A surface that mixes exposed hydrocarbon with charged and polar groups poses a double problem: a binder has to cover the first while replacing the water it strips from the second. The site considered here, on a Fido domain-containing protein from Lactobacillales, is such a surface, formed by helices and their adjoining loops. The binder is a nanobody. All structures and outcomes described below are computed, and none is a laboratory measurement.

Target sequence: MNYLQVEDVVRINTKLISETSQGELIGIKDATALDMAINQPKQIVYGEELYPTIYDKAAILAINLAKKHPFQNANKRTALVSMIVFFTINGYTTNFERKETVQFILDITTSKQDFDTLKRSVTVFLKCSDKIGQHVR

Starting nanobody: QVQLQESGGGLVQPGGSLRLSCAASGSLSSFFFLGWYRQAPGKQRELVAAILGNGMIAYADSVKGRFTISRDNAKNTVYLQMNSLKPEDTAVYYCTALSRTGPAEYWGQGTQVTVSS

Predicted starting complex, target first:
Amino acid sequence: MNYLQVEDVVRINTKLISETSQGELIGIKDATALDMAINQPKQIVYGEELYPTIYDKAAILAINLAKKHPFQNANKRTALVSMIVFFTINGYTTNFERKETVQFILDITTSKQDFDTLKRSVTVFLKCSDKIGQHVR
Amino acid sequence: QVQLQESGGGLVQPGGSLRLSCAASGSLSSFFFLGWYRQAPGKQRELVAAILGNGMIAYADSVKGRFTISRDNAKNTVYLQMNSLKPEDTAVYYCTALSRTGPAEYWGQGTQVTVSS
């Protein structure tokens, strides 16, 4: 399993703002939230991964980046792109359309569901989505 | 507060079709996740199909090409059209909805689908 580092996600955030949102403040707002969001997919409890599948890991990565607002700006867009890059560096293909994915991450960000319910629903949707392809052969 | 009522289950021969309905007592626009789960005896509950508030749809691999999820916002009803049914599809089917604006998670009482000769 290949994981994103804090530096990768910071680079994604900076690039998104520079290319699509000139004038917005670039920077980390909550470094603790960022560190937790990047490391939570790796968490092990009682010798077992707390988030065992790529879909579990991708779901919590996207949820935390979107809802915990670790950056000054572009947290939703950063969450989405980071999730896509996470699938890609692990050999998956994605076919998300821009408008679909904007609304997807917006619904996650504004959700009032408890974390376990939101994470479960996002995880199962990603697993069953035809927008994510596994390695063929 | 919102109630989900499934209907359309029953006994059907292999290769047959059924259409499940899930009538909601409130507007479907209030949910970001609408879905069907099923649970066979001795097995864990699994997602069959989901439709999100933005219209994105997902299907379990075991039902792709055979099942179609849809919704009718005017009737506040979610449908699951099940074609080419197999004995492996035998289960209790549950409708579920997650509130978009609040913490509520709603489940129906379930409807039995039995595929048998």
């Amino acid at each position: 399993m290949n994981y994103l580092q804090v530096e990768d996600v910071v680079r994604i955030n900076t690039k998104l703002i520079s290319e699509t949102s000139q004038g917005e403040l670039i920077g980390i707002k909550d470094a603790t939230a960022l560190d937790m969001a990047i490391n939570q997919p790796k968490q092990i409890v009682y010798g077992e991964e707390l988030y065992p599948t790529i879909y579990d890991k991708a779901a919590i990565l996207a949820i935390n980046l979107a809802k915990k607002h670790p950056f000054q700006n572009a947290n939703k867009r950063t969450a989405l792109v980071s999730m896509i890059v996470f699938f890609t560096i692990n050999g998956y293909t994605t076919n998300f359309e821009r408008k679909e994915t904007v609304q997807f991450i917006l619904d996650i960000t504004t959700s009032k569901q408890d974390f376990d319910t939101l994470k479960r629903s996002v995880t199962v949707f990603l697993k069953c989505s035809d927008k994510i392809g596994q390695h063929v052969r | 507060q919102v109630q989900l009522q499934e209907s359309g289950g029953g006994l059907v021969q292999p290769g047959g079709s059924l259409r499940l309905s899930c009538a909601a007592s409130g507007s479907l626009s209030s949910f970001f996740f609408l879905g069907w789960y099923r649970q066979a005896p001795g097995k864990q509950r699994e997602l069959v199909a989901a439709i999100l508030g933005n219209g994105m749809i997902a299907y379990a691999d075991s039902v792709k090409g055979r099942f179609t999820i849809s919704r009718d916002n005017a009737k506040n009803t979610v449908y699951l059209q099940m074609n080419s049914l197999k004995p492996e599809d035998t289960a209790v089917y549950y409708c579920t909805a997650l509130s978009r604006t609040g913490p509520a998670e709603y489940w129906g009482q379930g409807t039995q689908v039995t595929v048998s000769s």

Residues are numbered sequentially along each chain, not by an antibody scheme. Each trial is built on and compared with the baseline, the best design so far.

The first trial makes L28I in CDR1, where the leucine has no lasting contact with the target. Computed binding goes down. The isoleucine has none either, so the contacts do not explain the loss.

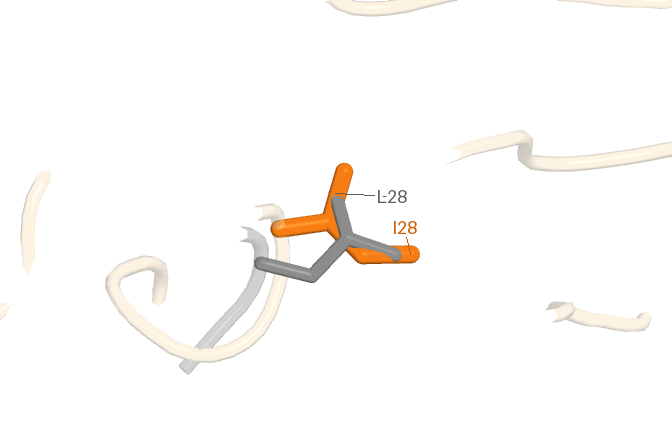
L28I, with no target residue near enough to draw; close-ups show the old side chain in gray, the new one in orange and target residues in blue. Throughout, dashed lines are the polar contacts of just the one model drawn; the text goes by what most predictions agree on, which may be fewer bonds.

G102S replaces a CDR3 glycine whose backbone hydrogen-bonds to target Gln113. Predicted binding is improved, and the mutation joins the baseline. The serine keeps that bond, and the neighboring binder Pro103 now rests against target Lys112. A residue less flexible than glycine may help settle the loop.

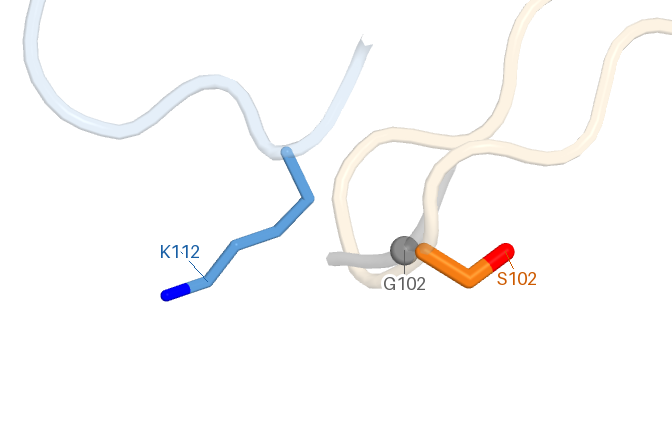
G102S beside target Lys112.

In CDR2, L52I alters a leucine lying against target Phe104 and Phe125. Predicted binding is essentially unchanged, and the baseline keeps leucine. Isoleucine covers the same rings, suggesting that either aliphatic shape serves, although binder Asn54 loses its hydrogen bond to the backbone of target Glu100.

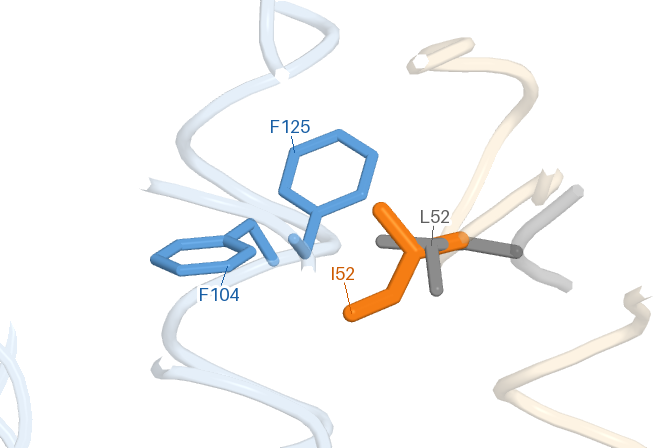
L52I with target Phe104 and Phe125.

The next trial pairs L28I, away from the interface, with N54V, at the asparagine that bonds to the target's Glu100 backbone and touches its Gln103. Computed binding goes down sharply. Ile28 again finds no steady partner, and Val54 retains only the Gln103 contact. Since L28I alone costs less, the missing polar side chain probably adds to the damage.

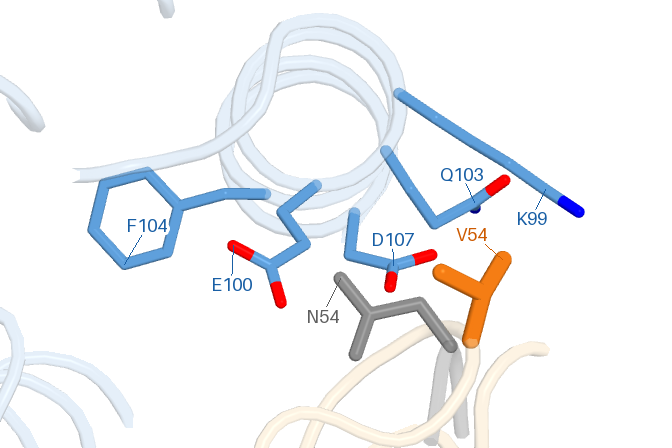
N54V among target Lys99, Glu100, Gln103, Phe104 and Asp107.

Y59M and S102H change residues that hydrogen-bond through their backbones, to target Cys128 and Gln113 respectively. Computed binding holds level, and neither mutation is kept. Both bonds survive, as is reasonable for interactions that do not use the side chain.

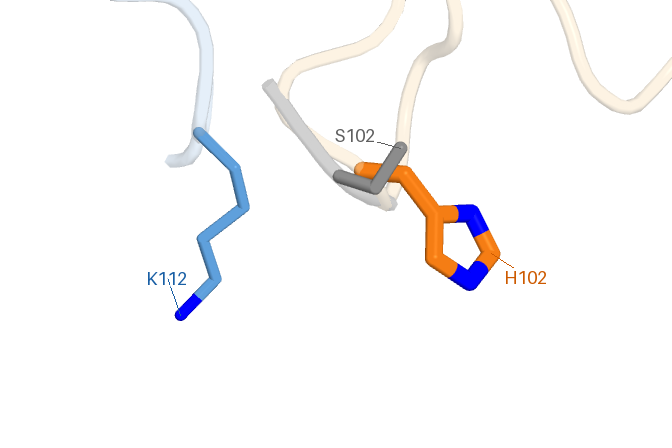
S102H near target Lys112.

S99M and P103V come together in CDR3, where the serine backbone bonds to target Gln113 and the proline leans on target Lys112. Predicted binding is greatly reduced. The variant cannot be placed reliably on the target, so its contacts are unknown. Added bulk or the loss of proline's rigidity could distort the loop, but the trial does not separate them.

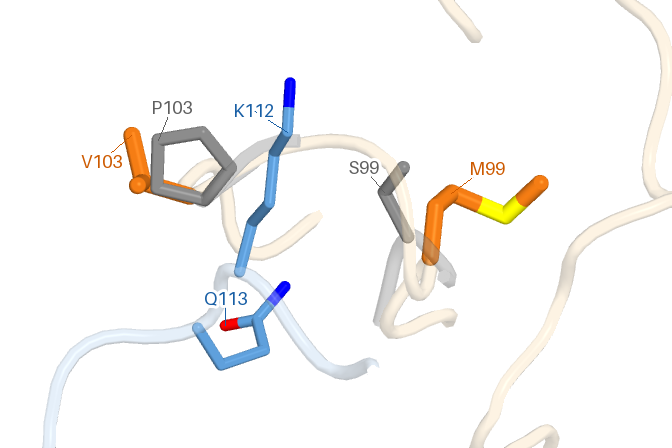
S99M and P103V with target Lys112 and Gln113.

F32W enlarges a CDR1 ring that sits against target Asp107 and Leu118, while I57K replaces a CDR2 residue that only grazes target Phe125. Computed binding goes up, and both mutations enter the baseline. The tryptophan keeps the old contacts and adds a hydrogen bond to target Gln113, whereas the lysine merely brushes target Phe125 and Asp130. Elsewhere, binder Ala50 meets Phe125 and binder Phe33 leaves target Val124. An indole that both packs and donates a hydrogen bond is a plausible source of the gain, though neither mutation is tested alone.

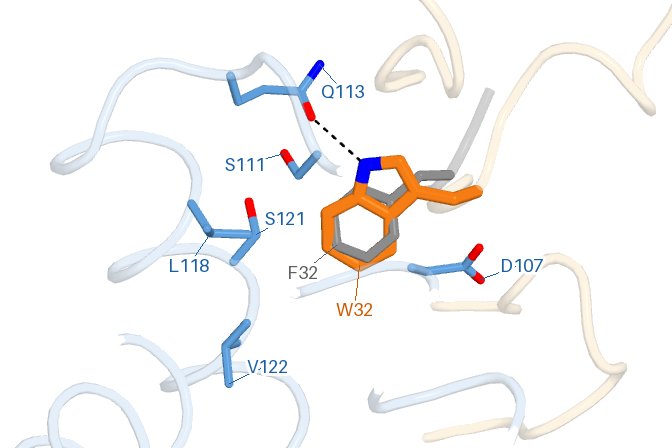
F32W among target Asp107, Ser111, Gln113, Leu118, Ser121 and Val122.

N54L changes the asparagine bonded to target Glu100, and A58Q changes a CDR2 alanine tucked against target Phe125 and Cys128. With the pair, predicted binding is much reduced, and no dependable bound arrangement emerges. Loss of the hydrogen bond and crowding at the alanine's site are both possible causes.

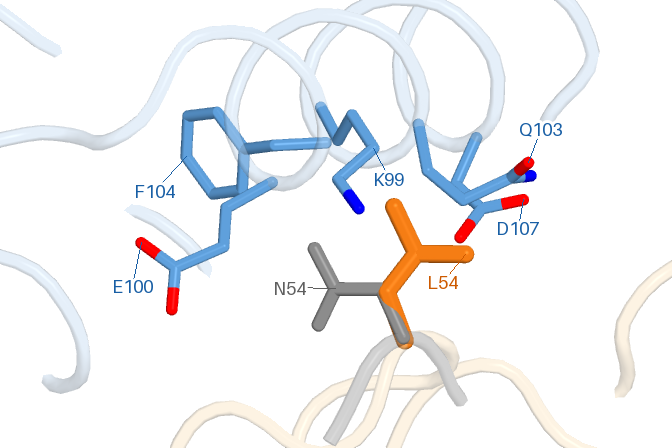
N54L laid onto the earlier design's pose, with target Lys99, Glu100, Gln103, Phe104 and Asp107.

N54S and A58I act on the same two residues, with the same starting contacts. Computed binding goes down. The serine touches target Glu100 and Gln103 without the hydrogen bond, and the isoleucine still meets target Phe125 and Cys128. However, binder Tyr59 loses its backbone bond to Cys128, while binder Ala50 and Leu52 part from target Phe125 and Phe104 respectively. The larger residue at 58 may wedge CDR2 away, although the serine could share the blame.

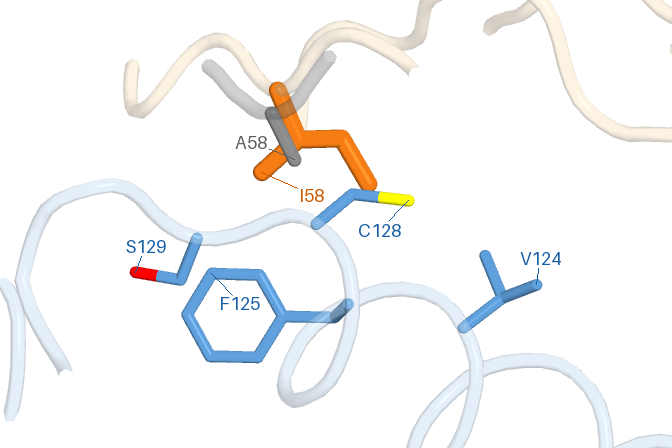
A58I with target Val124, Phe125, Cys128 and Ser129.

F33L replaces a CDR1 ring resting on target Ser121, and S102E puts a charge where the binder backbone bonds to target Gln113. Predicted binding is reduced by a wide margin. The glutamate keeps the backbone bond, but the leucine makes no stable contact. Binder Trp32 shifts from target Leu118 to Ser121, and binder Leu98 loses target Gln113 and Thr117. The phenyl ring may therefore brace its neighbors, but an effect of the charge cannot be excluded.

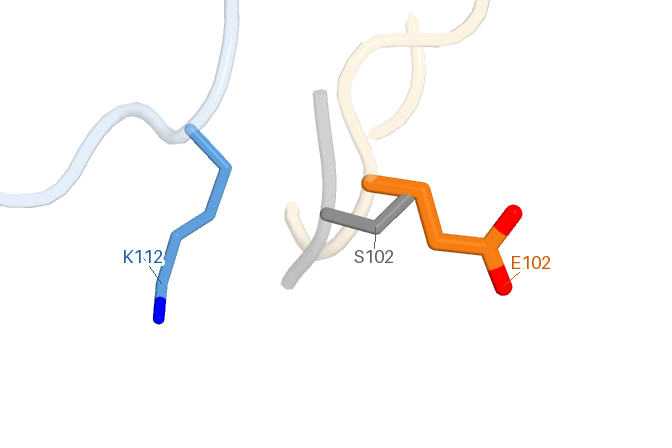
S102E beside target Lys112.

A50M lengthens the CDR2 alanine touching target Phe125, and R100K replaces a CDR3 arginine that forms a salt bridge with target Asp107. Together they send computed binding down. The methionine reaches target Val124 as well as Phe125, but the lysine loses the bridge and only skims target Thr110, Ser111 and Lys112. Positive charge alone may not substitute for arginine's reach and geometry, though the methionine's bulk could also contribute.

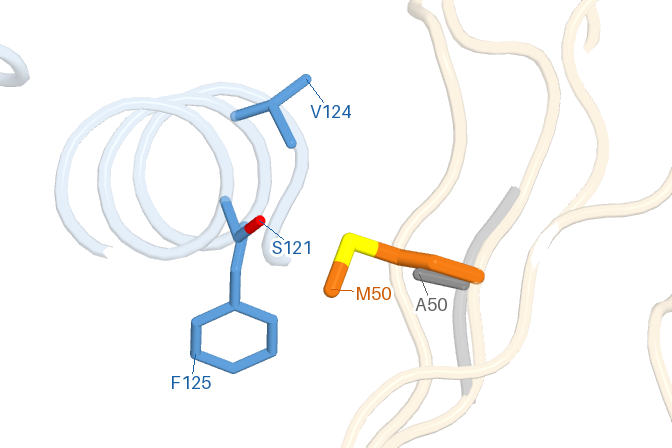
A50M with target Ser121, Val124 and Phe125.

In CDR3, L98Q changes a leucine lying on target Gln113 and Thr117, and S99N changes the serine whose backbone bonds to Gln113. Predicted binding is about the same, so the baseline stands. The glutamine holds on to Thr117 and hydrogen-bonds to target Ser121, and the asparagine preserves the backbone bond. Among other shifts, binder Arg100 still touches target Asp107 but loses its salt bridge, so gains and losses may cancel.

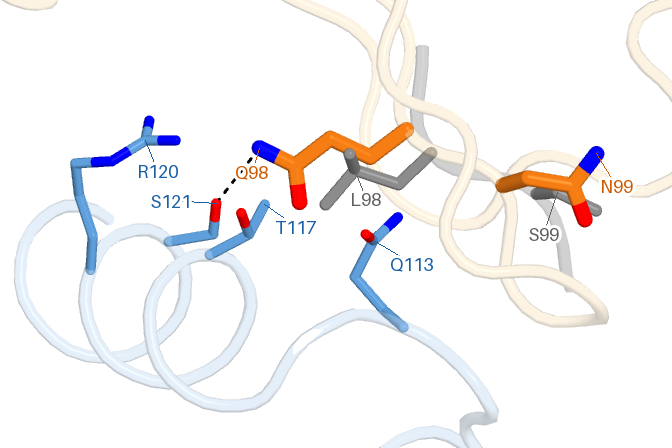
L98Q and S99N with target Gln113, Thr117, Arg120 and Ser121.

L98A, made alone, trims the same leucine where it meets target Gln113 and Thr117. Predicted binding is reduced. The alanine scarcely reaches Gln113, and binder Ser99 and Ser102 lose their backbone bonds to it. A longer side chain at 98 appears to hold the loop where those bonds can form.

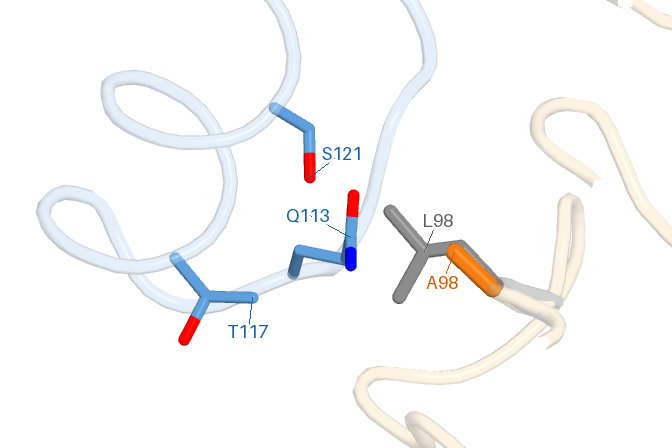
L98A with target Gln113, Thr117 and Ser121.

P103G removes the proline beside target Lys112, while E105L removes a CDR3 glutamate that hydrogen-bonds to target Thr117 and forms a salt bridge with target Arg120. Computed binding goes down steeply, and the complex is too uncertain for contacts to be read. A looser loop, a lost charge pair or both could be responsible.

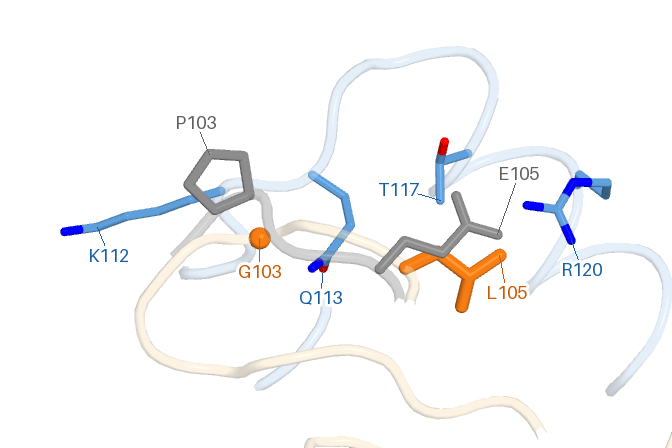
P103G and E105L laid onto the earlier design's pose, with target Lys112, Gln113, Thr117 and Arg120.

T101F substitutes a ring for a CDR3 threonine in marginal contact with target Lys112. Computed binding hardly moves, and the threonine stays. The phenylalanine is just as marginal, presumably because this position lies at the edge of the interface.

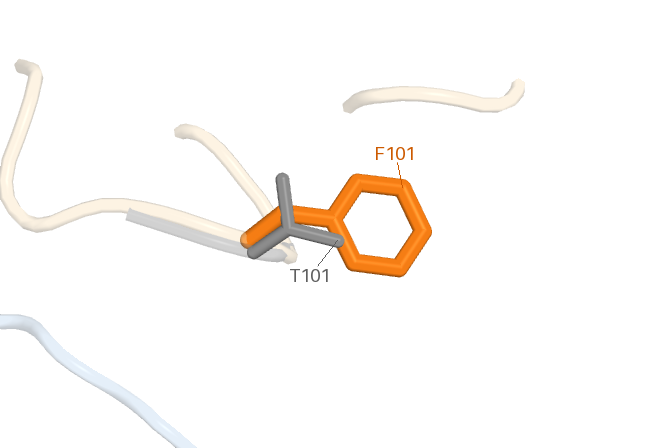
T101F, with no target residue close enough to be drawn.

L98D places a short acidic residue where the leucine contacts target Gln113 and Thr117. Computed binding goes down. The aspartate hydrogen-bonds to target Gln113 and Ser121, yet the Thr117 contact disappears, along with the backbone bonds from binder Ser99 and Ser102 to Gln113. Because alanine shows the same losses and glutamine does not, reach seems to matter more here than polarity.

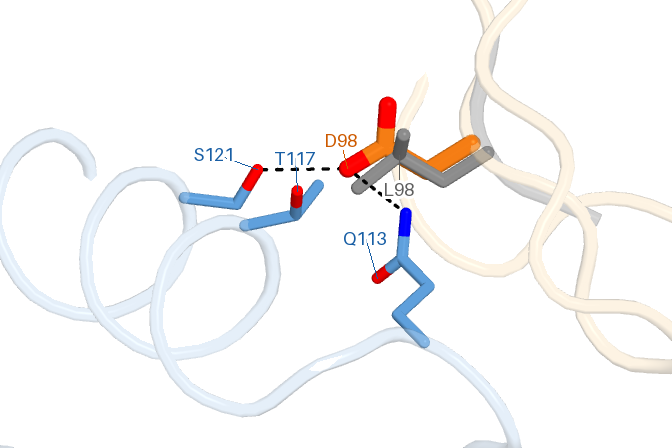
L98D with target Gln113, Thr117 and Ser121.

The best design overall carries F32W, I57K and G102S. Its predicted binding is greatly improved over the start, and its interface is modelled with confidence.

Final nanobody: QVQLQESGGGLVQPGGSLRLSCAASGSLSSFWFLGWYRQAPGKQRELVAAILGNGMKAYADSVKGRFTISRDNAKNTVYLQMNSLKPEDTAVYYCTALSRTSPAEYWGQGTQVTVSS

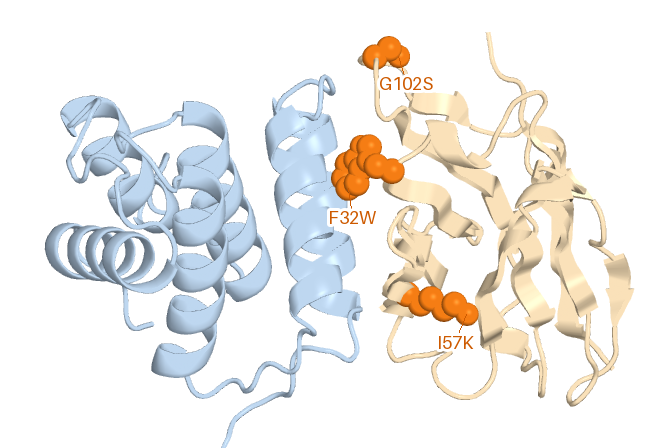
The whole final complex, with the target in pale blue, the binder in pale orange and the side chains changed by F32W, I57K and G102S as orange spheres.

For this target, the predictions favor a close-fitting nonpolar cover over the patch around its Phe104, Phe125 and Cys128, supplied by binder Leu47, Ala50, Leu52, Met56 and Ala58. Isoleucine also serves at 52, but every variant that enlarges either alanine fares worse, always alongside a second mutation. The same caveat applies to keeping binder Asn54, which bonds to the target's Glu100 backbone. In CDR1, the favored pair is Trp32, which combines packing with a hydrogen bond, and the aromatic Phe33.

On the polar side, the predictions favor a CDR3 whose backbone at 99, 102 and 104 bonds to target Gln113, supported by a side chain of leucine's reach at 98, serine in preference to glycine at 102, and probably proline at 103. They also favor matched charges, with binder Arg100 facing target Asp107 and binder Glu105 facing target Arg120, which hydrogen-bonds to framework Tyr37 as well. Binder positions 59 and 101 appear more tolerant. The changes to avoid are those that shorten residue 98, crowd CDR2 or trade a polar anchor for hydrocarbon, even when they create new contacts nearby.